# Tuning a minibinder against an Algoriphagus META domain protein

Target, a META domain-containing protein from an unclassified Algoriphagus: MAKNPDPKLRLTNIWKVLKVGNIENPKDYKSGEALAFEFDASAKTYFGNAGCNTIRGAIKENDGERLLLGPGMSTMMACPNMEAENEIKQALEAARSYQIQSNTLSLQDSVGNTLMTFQAID

Starting minibinder, 85 residues: SALRRAALGMLKEAVEEGLPFKLVSKPTEEEAYELVLVFFEVAEEVKGDERKRRTAAENAIRFLEDNRDVIPNADEFKRLAEEYL

Predicted complex (target, then binder):
């Protein structure tokens, strides 16, 4: 019987990228499918599709509000349009907090600006 | 550690696909050393497969060159990695 679910566990999910910077609904270069990121609060890892390359890294801090990701590691394929991927990489590096409201995850920088938004995949 | 788990996942993908990879941001000295150990662990594990061994070695060498400023004895590690080519 749960009485106070651990808020940091809400991050554990598979999340579809809705927006990064000014780019809405970015897609995988090859398949045209939505981009997805999986965060795992228990394993303290994340990985996902940045459009052309995959990115993986550690979750260094997560208390349900604060977020700090370790250095991302990315494959180095070249694609004609790298704009979304570059924005995603920058957002993951700059993220310092997050909020989850309903099925929407938002990552914020150190001053509270939204860097990326995601929708839970259910 | 979480960094070790993420690095193993990425390096495993890289050796299977024959792809280079890079860090998106600068690691700390501790993170860089941990990654060096992962590179050699993987290179030794796959050394019987020439293609995978070369991929692991090339990625290790690139990492060492890109991060010389935070890795003690980077040149010695690079020479060791070159033995896997």
């Amino acid at each position: 019987m749960a009485k106070n679910p651990d808020p940091k566990l809400r991050l554990t999910n598979i999340w579809k990228v809705l927006k990064v910077g000014n780019i809405e609904n970015p897609k995988d270069y090859k398949s045209g499918e939505a981009l997805a990121f999986e965060f795992d609060a228990s394993a303290k890892t994340y990985f996902g599709n940045a459009g052309c390359n995959t990115i993986r890294g550690a979750i260094k801090e997560n208390d349900g509000e604060r977020l700090l990701l370790g250095p991302g590691m990315s494959t180095m394929m070249a694609c004609p349009n790298m704009e979304a991927e570059n924005e995603i990489k920058q957002a993951l590096e700059a993220a310092r907090s997050y909020q989850i409201q309903s099925n929407t995850l938002s990552l914020q920088d150190s001053v509270g600006n939204t860097l990326m938004t995601f929708q839970a995949i259910d | 550690s979480a960094l070790r788990r993420a690095a193993l996942g990425m390096l495993k993908e890289a050796v299977e696909e024959g792809l280079p990879f890079k860090l998106v941001s600068k690691p700390t000295e501790e993170e860089a050393y941990e990654l060096v150990l992962v590179f050699f662990e993987v290179a030794e594990e796959v050394k019987g497969d020439e293609r995978k061994r070369r991929t692991a070695a090339e990625n290790a060498i690139r990492f060492l060159e890109d991060n010389r400023d935070v890795i003690p004895n980077a040149d010695e590690f690079k020479r060791l990695a070159e033995e896997y080519l």

The site centers on two target strands, around Thr54 to Lys60 and Met73 to Thr75. The binder lays its first helix across them and pairs a strand with the backbone from target Gly72 to Met76. Nothing here is measured: structures and binding effects all come from computation. Each candidate mutates the parent, the best binder so far.

## 1. Positions 2, 7 and 31

What follows from changing alanine 2 to phenylalanine, alanine 7 to tryptophan and glutamate 31 to lysine? Ala2 touches target Lys44, Ala7 touches Met73, and Glu31 contacts Pro71 and forms a salt bridge with Lys60.

Result: Predicted affinity decreases sharply, and no reliable binding arrangement emerges. Aromatic crowding or repulsion from target Lys60 could each be responsible.

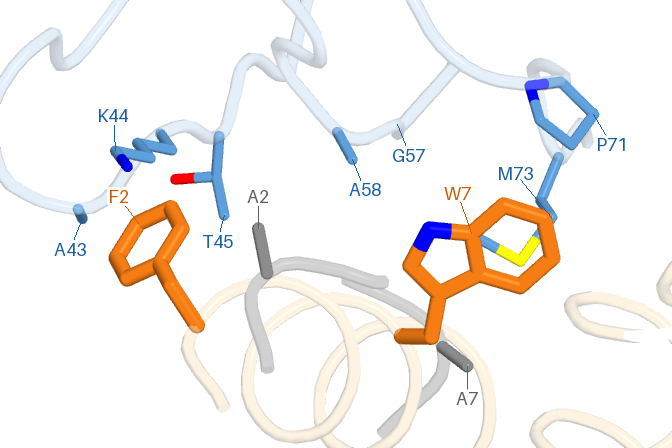
Alanine 2 to phenylalanine and alanine 7 to tryptophan, overlaid on the parent's pose near target Lys44 and Met73, with old side chains gray, new ones orange and target residues blue. Throughout, dashed lines are the polar contacts of just the one model drawn; only those that persist from model to model count as bonds in the text.

## 2. Position 3

Leu3, in the first helix, only grazes target Ala58 and Met73. What does changing leucine 3 to proline do?

Result: The calculation strongly disfavors it and cannot place the binder with confidence. Proline may distort the start of the helix.

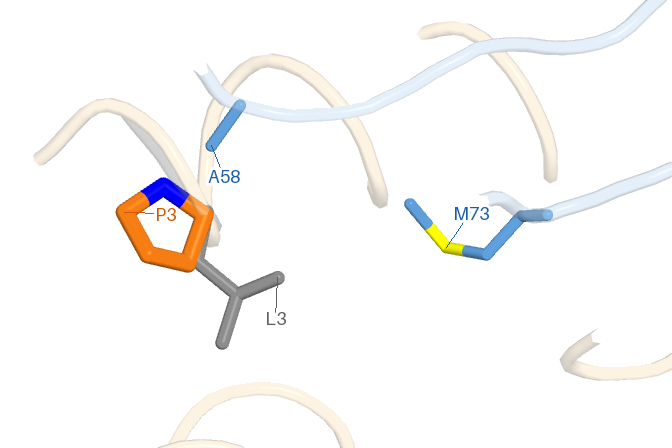
Leucine 3 to proline, beside target Ala58 and Met73.

## 3. Position 24

Val24, in a loop after the strand, rests against target Gly72 and Lys89 and shares a backbone hydrogen bond with Gly72. How does valine 24 to isoleucine fare?

Result: Predicted affinity is higher, and this becomes the parent. Ile24 keeps those contacts, while binder Leu23 gains target Pro71. The extra carbon probably fills space while preserving valine's branching.

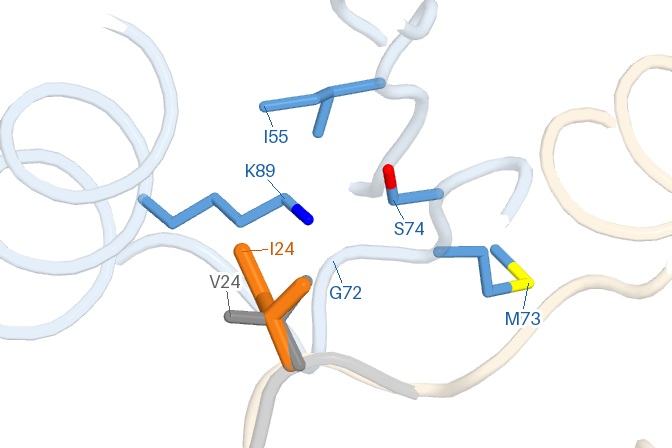
Valine 24 to isoleucine, near target Gly72 and Lys89.

## 4. Positions 3, 21 and 24

What about leucine 3 to tyrosine, phenylalanine 21 to methionine and isoleucine 24 to valine? Leu3 skims target Ala58, Pro71 and Met73, Phe21 lies against Met73, and Ile24 meets Gly72 and Lys89.

Result: The set is predicted to destabilize the complex greatly. Tyr3 packs against target Ala58, Met21 adds Ser74 and Thr75, and Val24 adds Ser74. However, binder Arg5, Ala6 and Ala7 lose contacts, suggesting a shifted helix. Reverting position 24 probably explains only part of the loss.

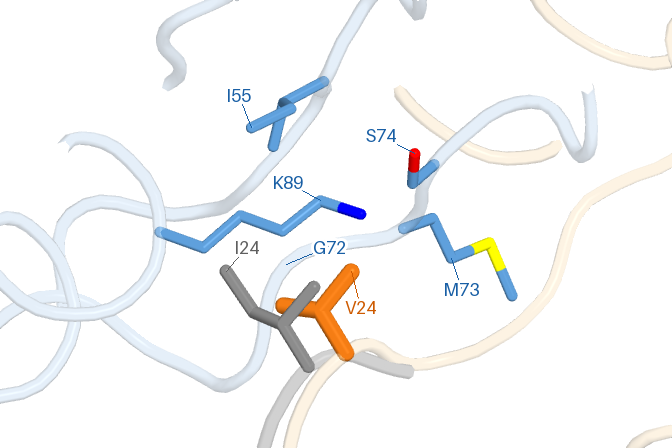
Isoleucine 24 to valine, near target Gly72, Ser74 and Lys89.

## 5. Position 31

Glu31, in the second helix, pairs with target Lys60 and touches Pro71. What is the effect of glutamate 31 to glutamine?

Result: Predicted affinity is lower. Gln31 still touches target Pro71 but loses the salt bridge. Since the side chains are similar in size, the charge probably matters.

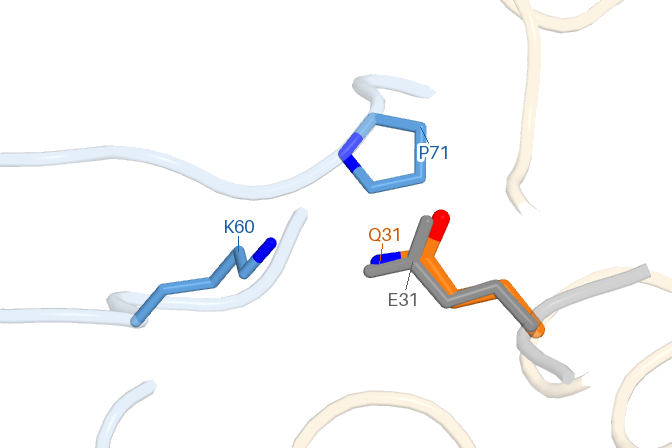
Glutamate 31 to glutamine, with target Lys60 and Pro71.

## 6. Position 6

Ala6 in the first helix sits against target Gly57. What happens on changing alanine 6 to aspartate?

Result: The mutation is predicted to diminish binding severely, leaving no dependable pose. Glycine has no side chain, so the helix likely lies close to the target backbone, with little room for a carboxylate.

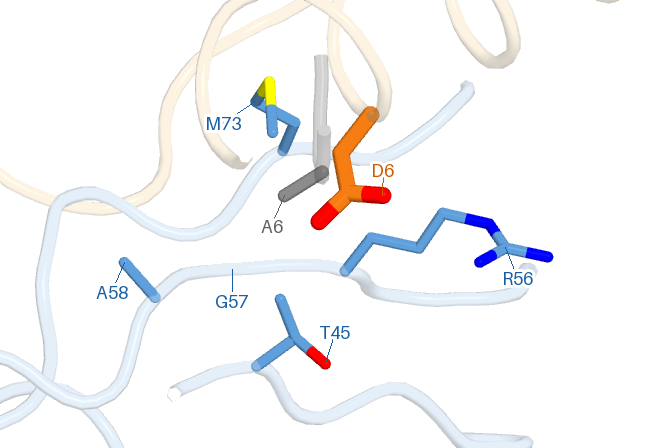
Aspartate replacing alanine 6, near target Arg56 and Gly57.

## 7. Position 6

How does alanine 6 to tyrosine behave at the same contact with target Gly57?

Result: Predicted affinity falls steeply, and the binder's placement is again uncertain. Tyrosine is uncharged, which points to size as a likely constraint.

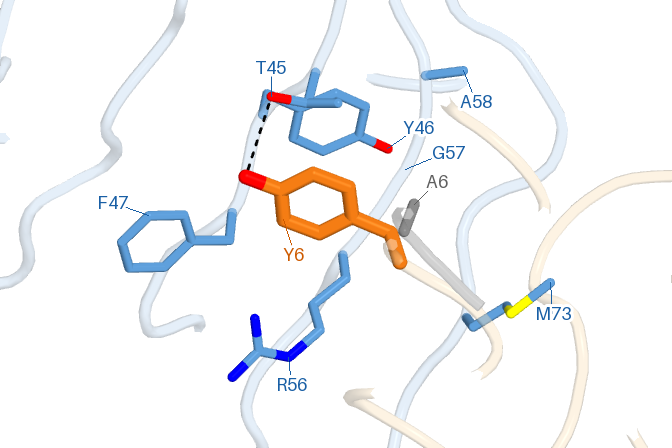
Alanine 6 to tyrosine, among target Thr45, Tyr46 and Gly57.

## 8. Position 21

Phe21, on the binder strand, leans on target Met73. What comes of phenylalanine 21 to serine?

Result: Predicted affinity is essentially unchanged, and the parent stays. Ser21 merely brushes target Ser74, Thr75 and Met76, while binder Met10 gains Thr54. The ring apparently offers little net benefit.

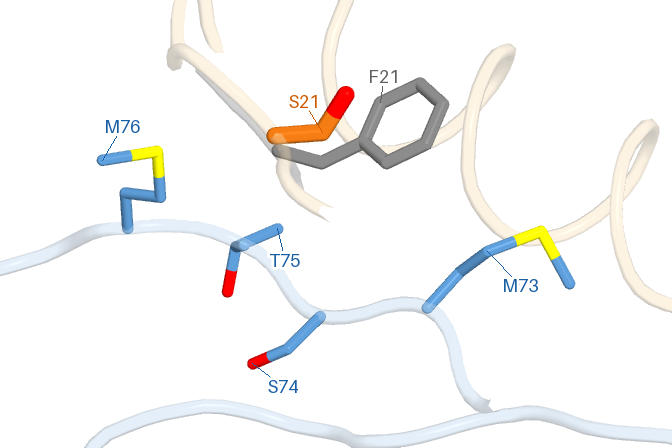
Phenylalanine 21 to serine, along target Met73 to Met76.

## 9. Position 27

Loop residue Pro27 has only a glancing contact with target Pro71. Does proline 27 to alanine make a difference?

Result: The calculation rates the two about equally, so Pro27 remains. Ala27 is just as peripheral. Binder Leu23 loses contact with target Pro71 and Met73 at no evident cost.

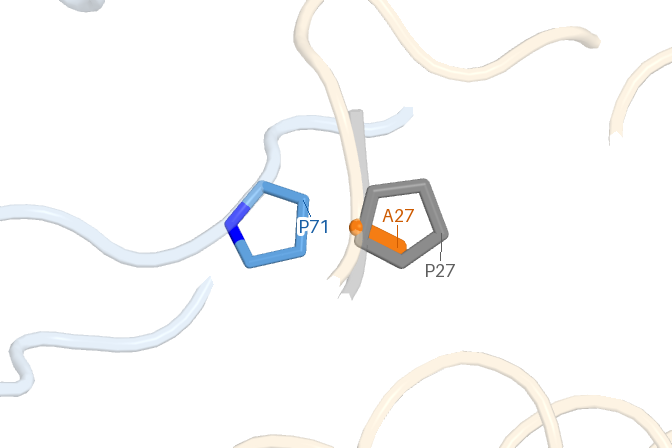
Proline 27 to alanine, beside target Pro71.

## 10. Position 6

What does alanine 6 to glutamate do where the helix meets target Gly57?

Result: It is predicted to destabilize the complex substantially. Glu6 keeps target Gly57, reaches Thr45 and forms a salt bridge with Arg56, but binder Glu13 loses packing with Thr54, and Leu19 with Met77. The new charge pair seemingly cannot offset the added bulk.

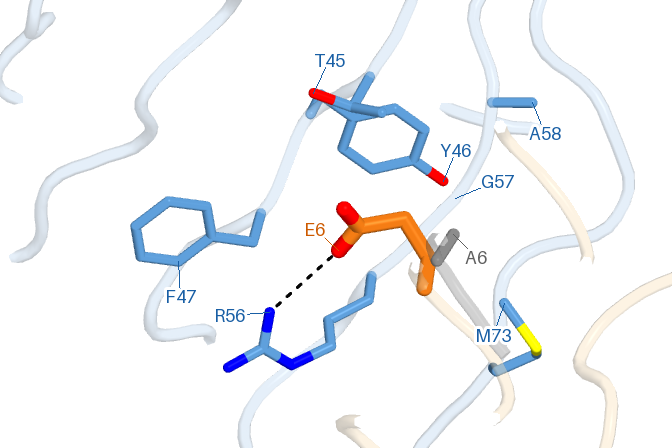
Alanine 6 to glutamate, near target Thr45, Arg56 and Gly57.

## 11. Position 21

How does phenylalanine 21 to valine affect the strand's contact with target Met73?

Result: Predicted affinity increases greatly, making this the parent. Val21 packs against target Met73, Ser74 and Thr75. Binder Leu11 and Phe39 now reach Met73 and Arg62 reaches Met76, though Ala7, Glu13 and Leu23 lose some packing. Valine suits strands and may let the surfaces close while supplying nonpolar contact that serine lacks.

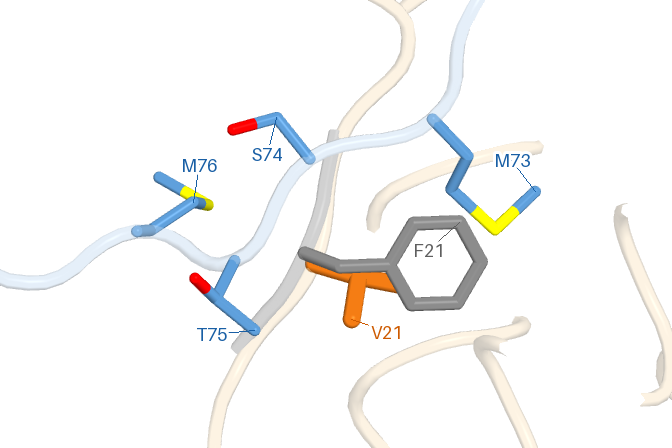
Phenylalanine 21 to valine, along target Met73 to Met76.

## 12. Positions 6, 13 and 62

What follows from alanine 6 to methionine, glutamate 13 to asparagine and arginine 62 to lysine? Ala6 touches target Arg56 and Gly57, Glu13 forms a salt bridge with Arg56, and Arg62 rests on Met76.

Result: The calculation disfavors the trio. Met6 adds target Met73 and Lys62 keeps Met76, but Asn13 only skims Thr54. The lost salt bridge and bulk at position 6 are both plausible causes.

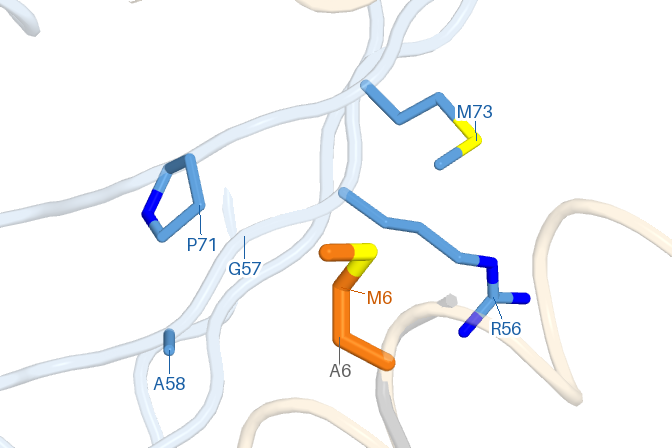
Alanine 6 to methionine, near target Arg56, Gly57 and Met73.

## 13. Positions 3, 13 and 24

How do leucine 3 to glycine, glutamate 13 to alanine and isoleucine 24 to leucine fare together? Leu3 grazes target Ala58 and Pro71, Glu13 pairs with Arg56, and Ile24 contacts Ile55, Gly72, Lys89 and Leu92.

Result: Predicted affinity decreases. Gly3 hardly meets the target, Ala13 has no lasting contact, and Leu24 trades target Leu92 for Ser74. A looser helix, the missing charge pair or altered packing could contribute.

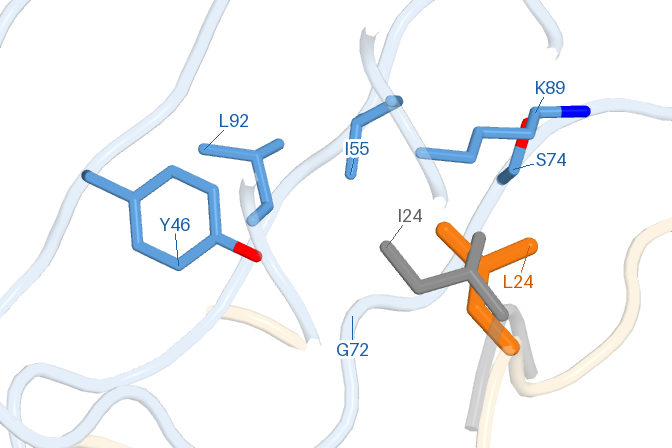
Isoleucine 24 to leucine, among target Ile55, Ser74, Lys89 and Leu92.

## 14. Position 2

Ala2, at the start of the first helix, touches target Lys44. What does alanine 2 to leucine bring?

Result: Predicted affinity is much lower. Leu2 still touches target Lys44, while binder Arg5 gains Thr45 and Ala6 loses Arg56. The larger side chain may nudge the helix, but these modest changes do not explain so large a drop.

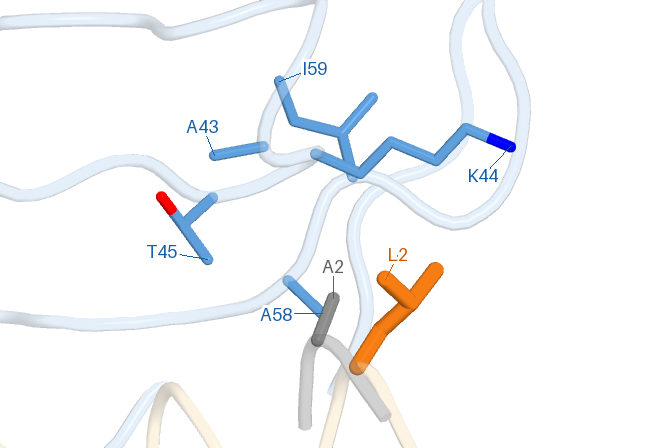
Alanine 2 to leucine, near target Lys44 and Thr45.

## 15. Positions 13, 23 and 27

What about glutamate 13 to glutamine, leucine 23 to phenylalanine and proline 27 to methionine? Glu13 pairs with target Arg56, Leu23 lies on Met73, and Pro27 brushes Pro71.

Result: Together they are predicted to diminish binding heavily. Gln13 swaps the salt bridge for a hydrogen bond to target Thr54, Phe23 keeps Met73, and Met27 packs against Pro71. Binder Leu11 and Val21 lose Met73, possibly displaced by the ring, though no mutation is isolated.

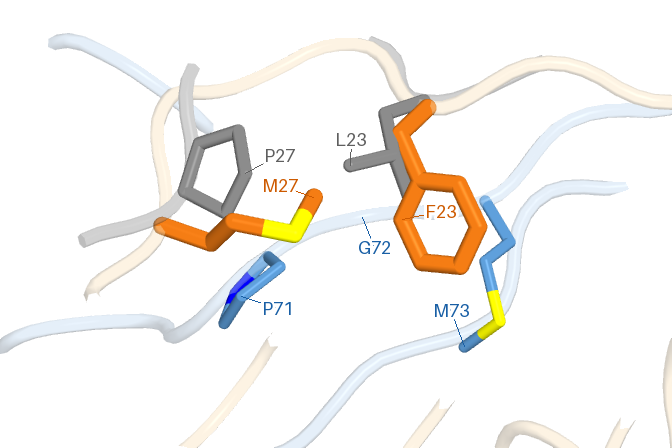
Leucine 23 to phenylalanine and proline 27 to methionine, with target Pro71 and Met73.

## 16. Position 22

Lys22 shares a backbone hydrogen bond with target Ser74, touches Met76 and lies near the like-charged Lys89. What does lysine 22 to glutamine change?

Result: Predicted affinity holds about level, and the parent is retained. Gln22 keeps the hydrogen bond and packing. The repulsion it removes is probably weak.

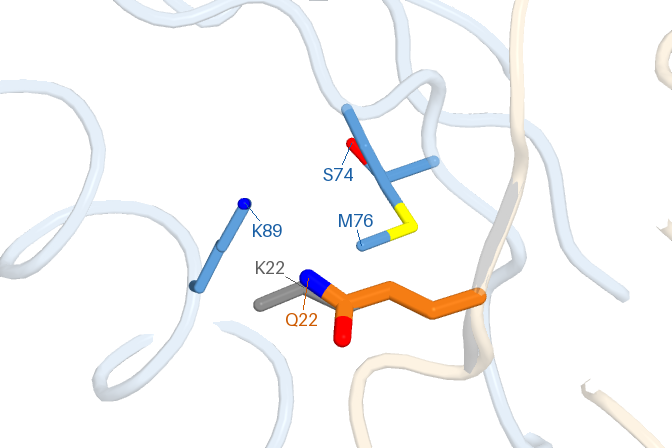
Lysine 22 to glutamine, near target Ser74, Met76 and Lys89.

## 17. Positions 9, 10 and 22

How do glycine 9 to alanine, methionine 10 to leucine and lysine 22 to glutamine combine? Gly9 skims target Arg56, Met10 contacts Ile55, Arg56, Met73 and Ser74, and Lys22 meets Ser74 and Met76.

Result: The combination is predicted to boost binding and is kept. Ala9 packs against target Arg56, Leu10 exchanges Ile55 for Thr54 and Thr75, and Gln22 retains its contacts. Since Gln22 alone is neutral, the gain likely involves Ala9, Leu10 or both, perhaps through a steadier, better-seated helix.

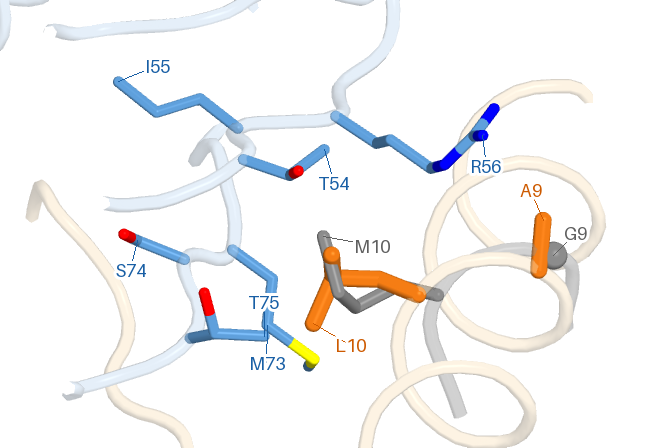
Glycine 9 to alanine and methionine 10 to leucine, near target Thr54, Arg56, Met73 and Thr75.

## What does this target want from a binder?

Candidate 17 is the best overall, with a confidently modelled interface and much higher predicted affinity than the start. It carries Ala9, Leu10, Val21, Gln22 and Ile24.

Final sequence: SALRRAALALLKEAVEEGLPVQLISKPTEEEAYELVLVFFEVAEEVKGDERKRRTAAENAIRFLEDNRDVIPNADEFKRLAEEYL

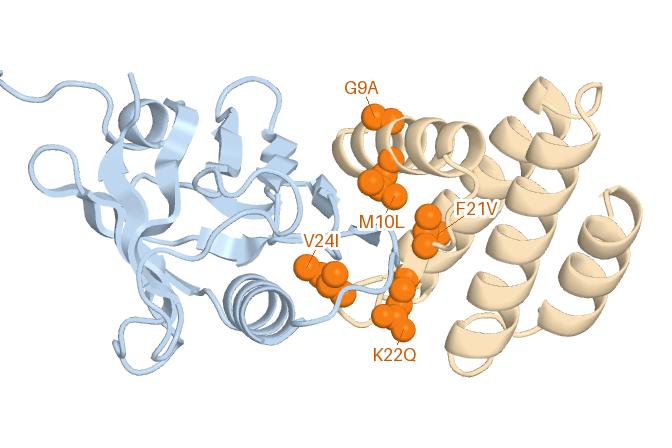
The final complex, with the target pale blue, the binder pale orange and side chains that differ from the start as orange spheres.

The predictions favor a nonpolar cluster around target Met73, formed by binder Leu10, Leu11, Val21, Leu23 and Phe39. Alongside it, binder positions 20, 22 and 24 make backbone hydrogen bonds with target Met76, Ser74 and Gly72. Branched side chains have the clearest support: valine at 21 and isoleucine at 24. Ala9 and Leu10 are favored together, while positions 22 and 27 tolerate some change.

The calculations also favor binder Glu31 opposite target Lys60, and probably Glu13 opposite Arg56, although Glu13 is only ever changed alongside other residues. They argue for alanine at binder positions 2 and 6, and against larger side chains there, proline at position 3, or giving up the charge at position 31.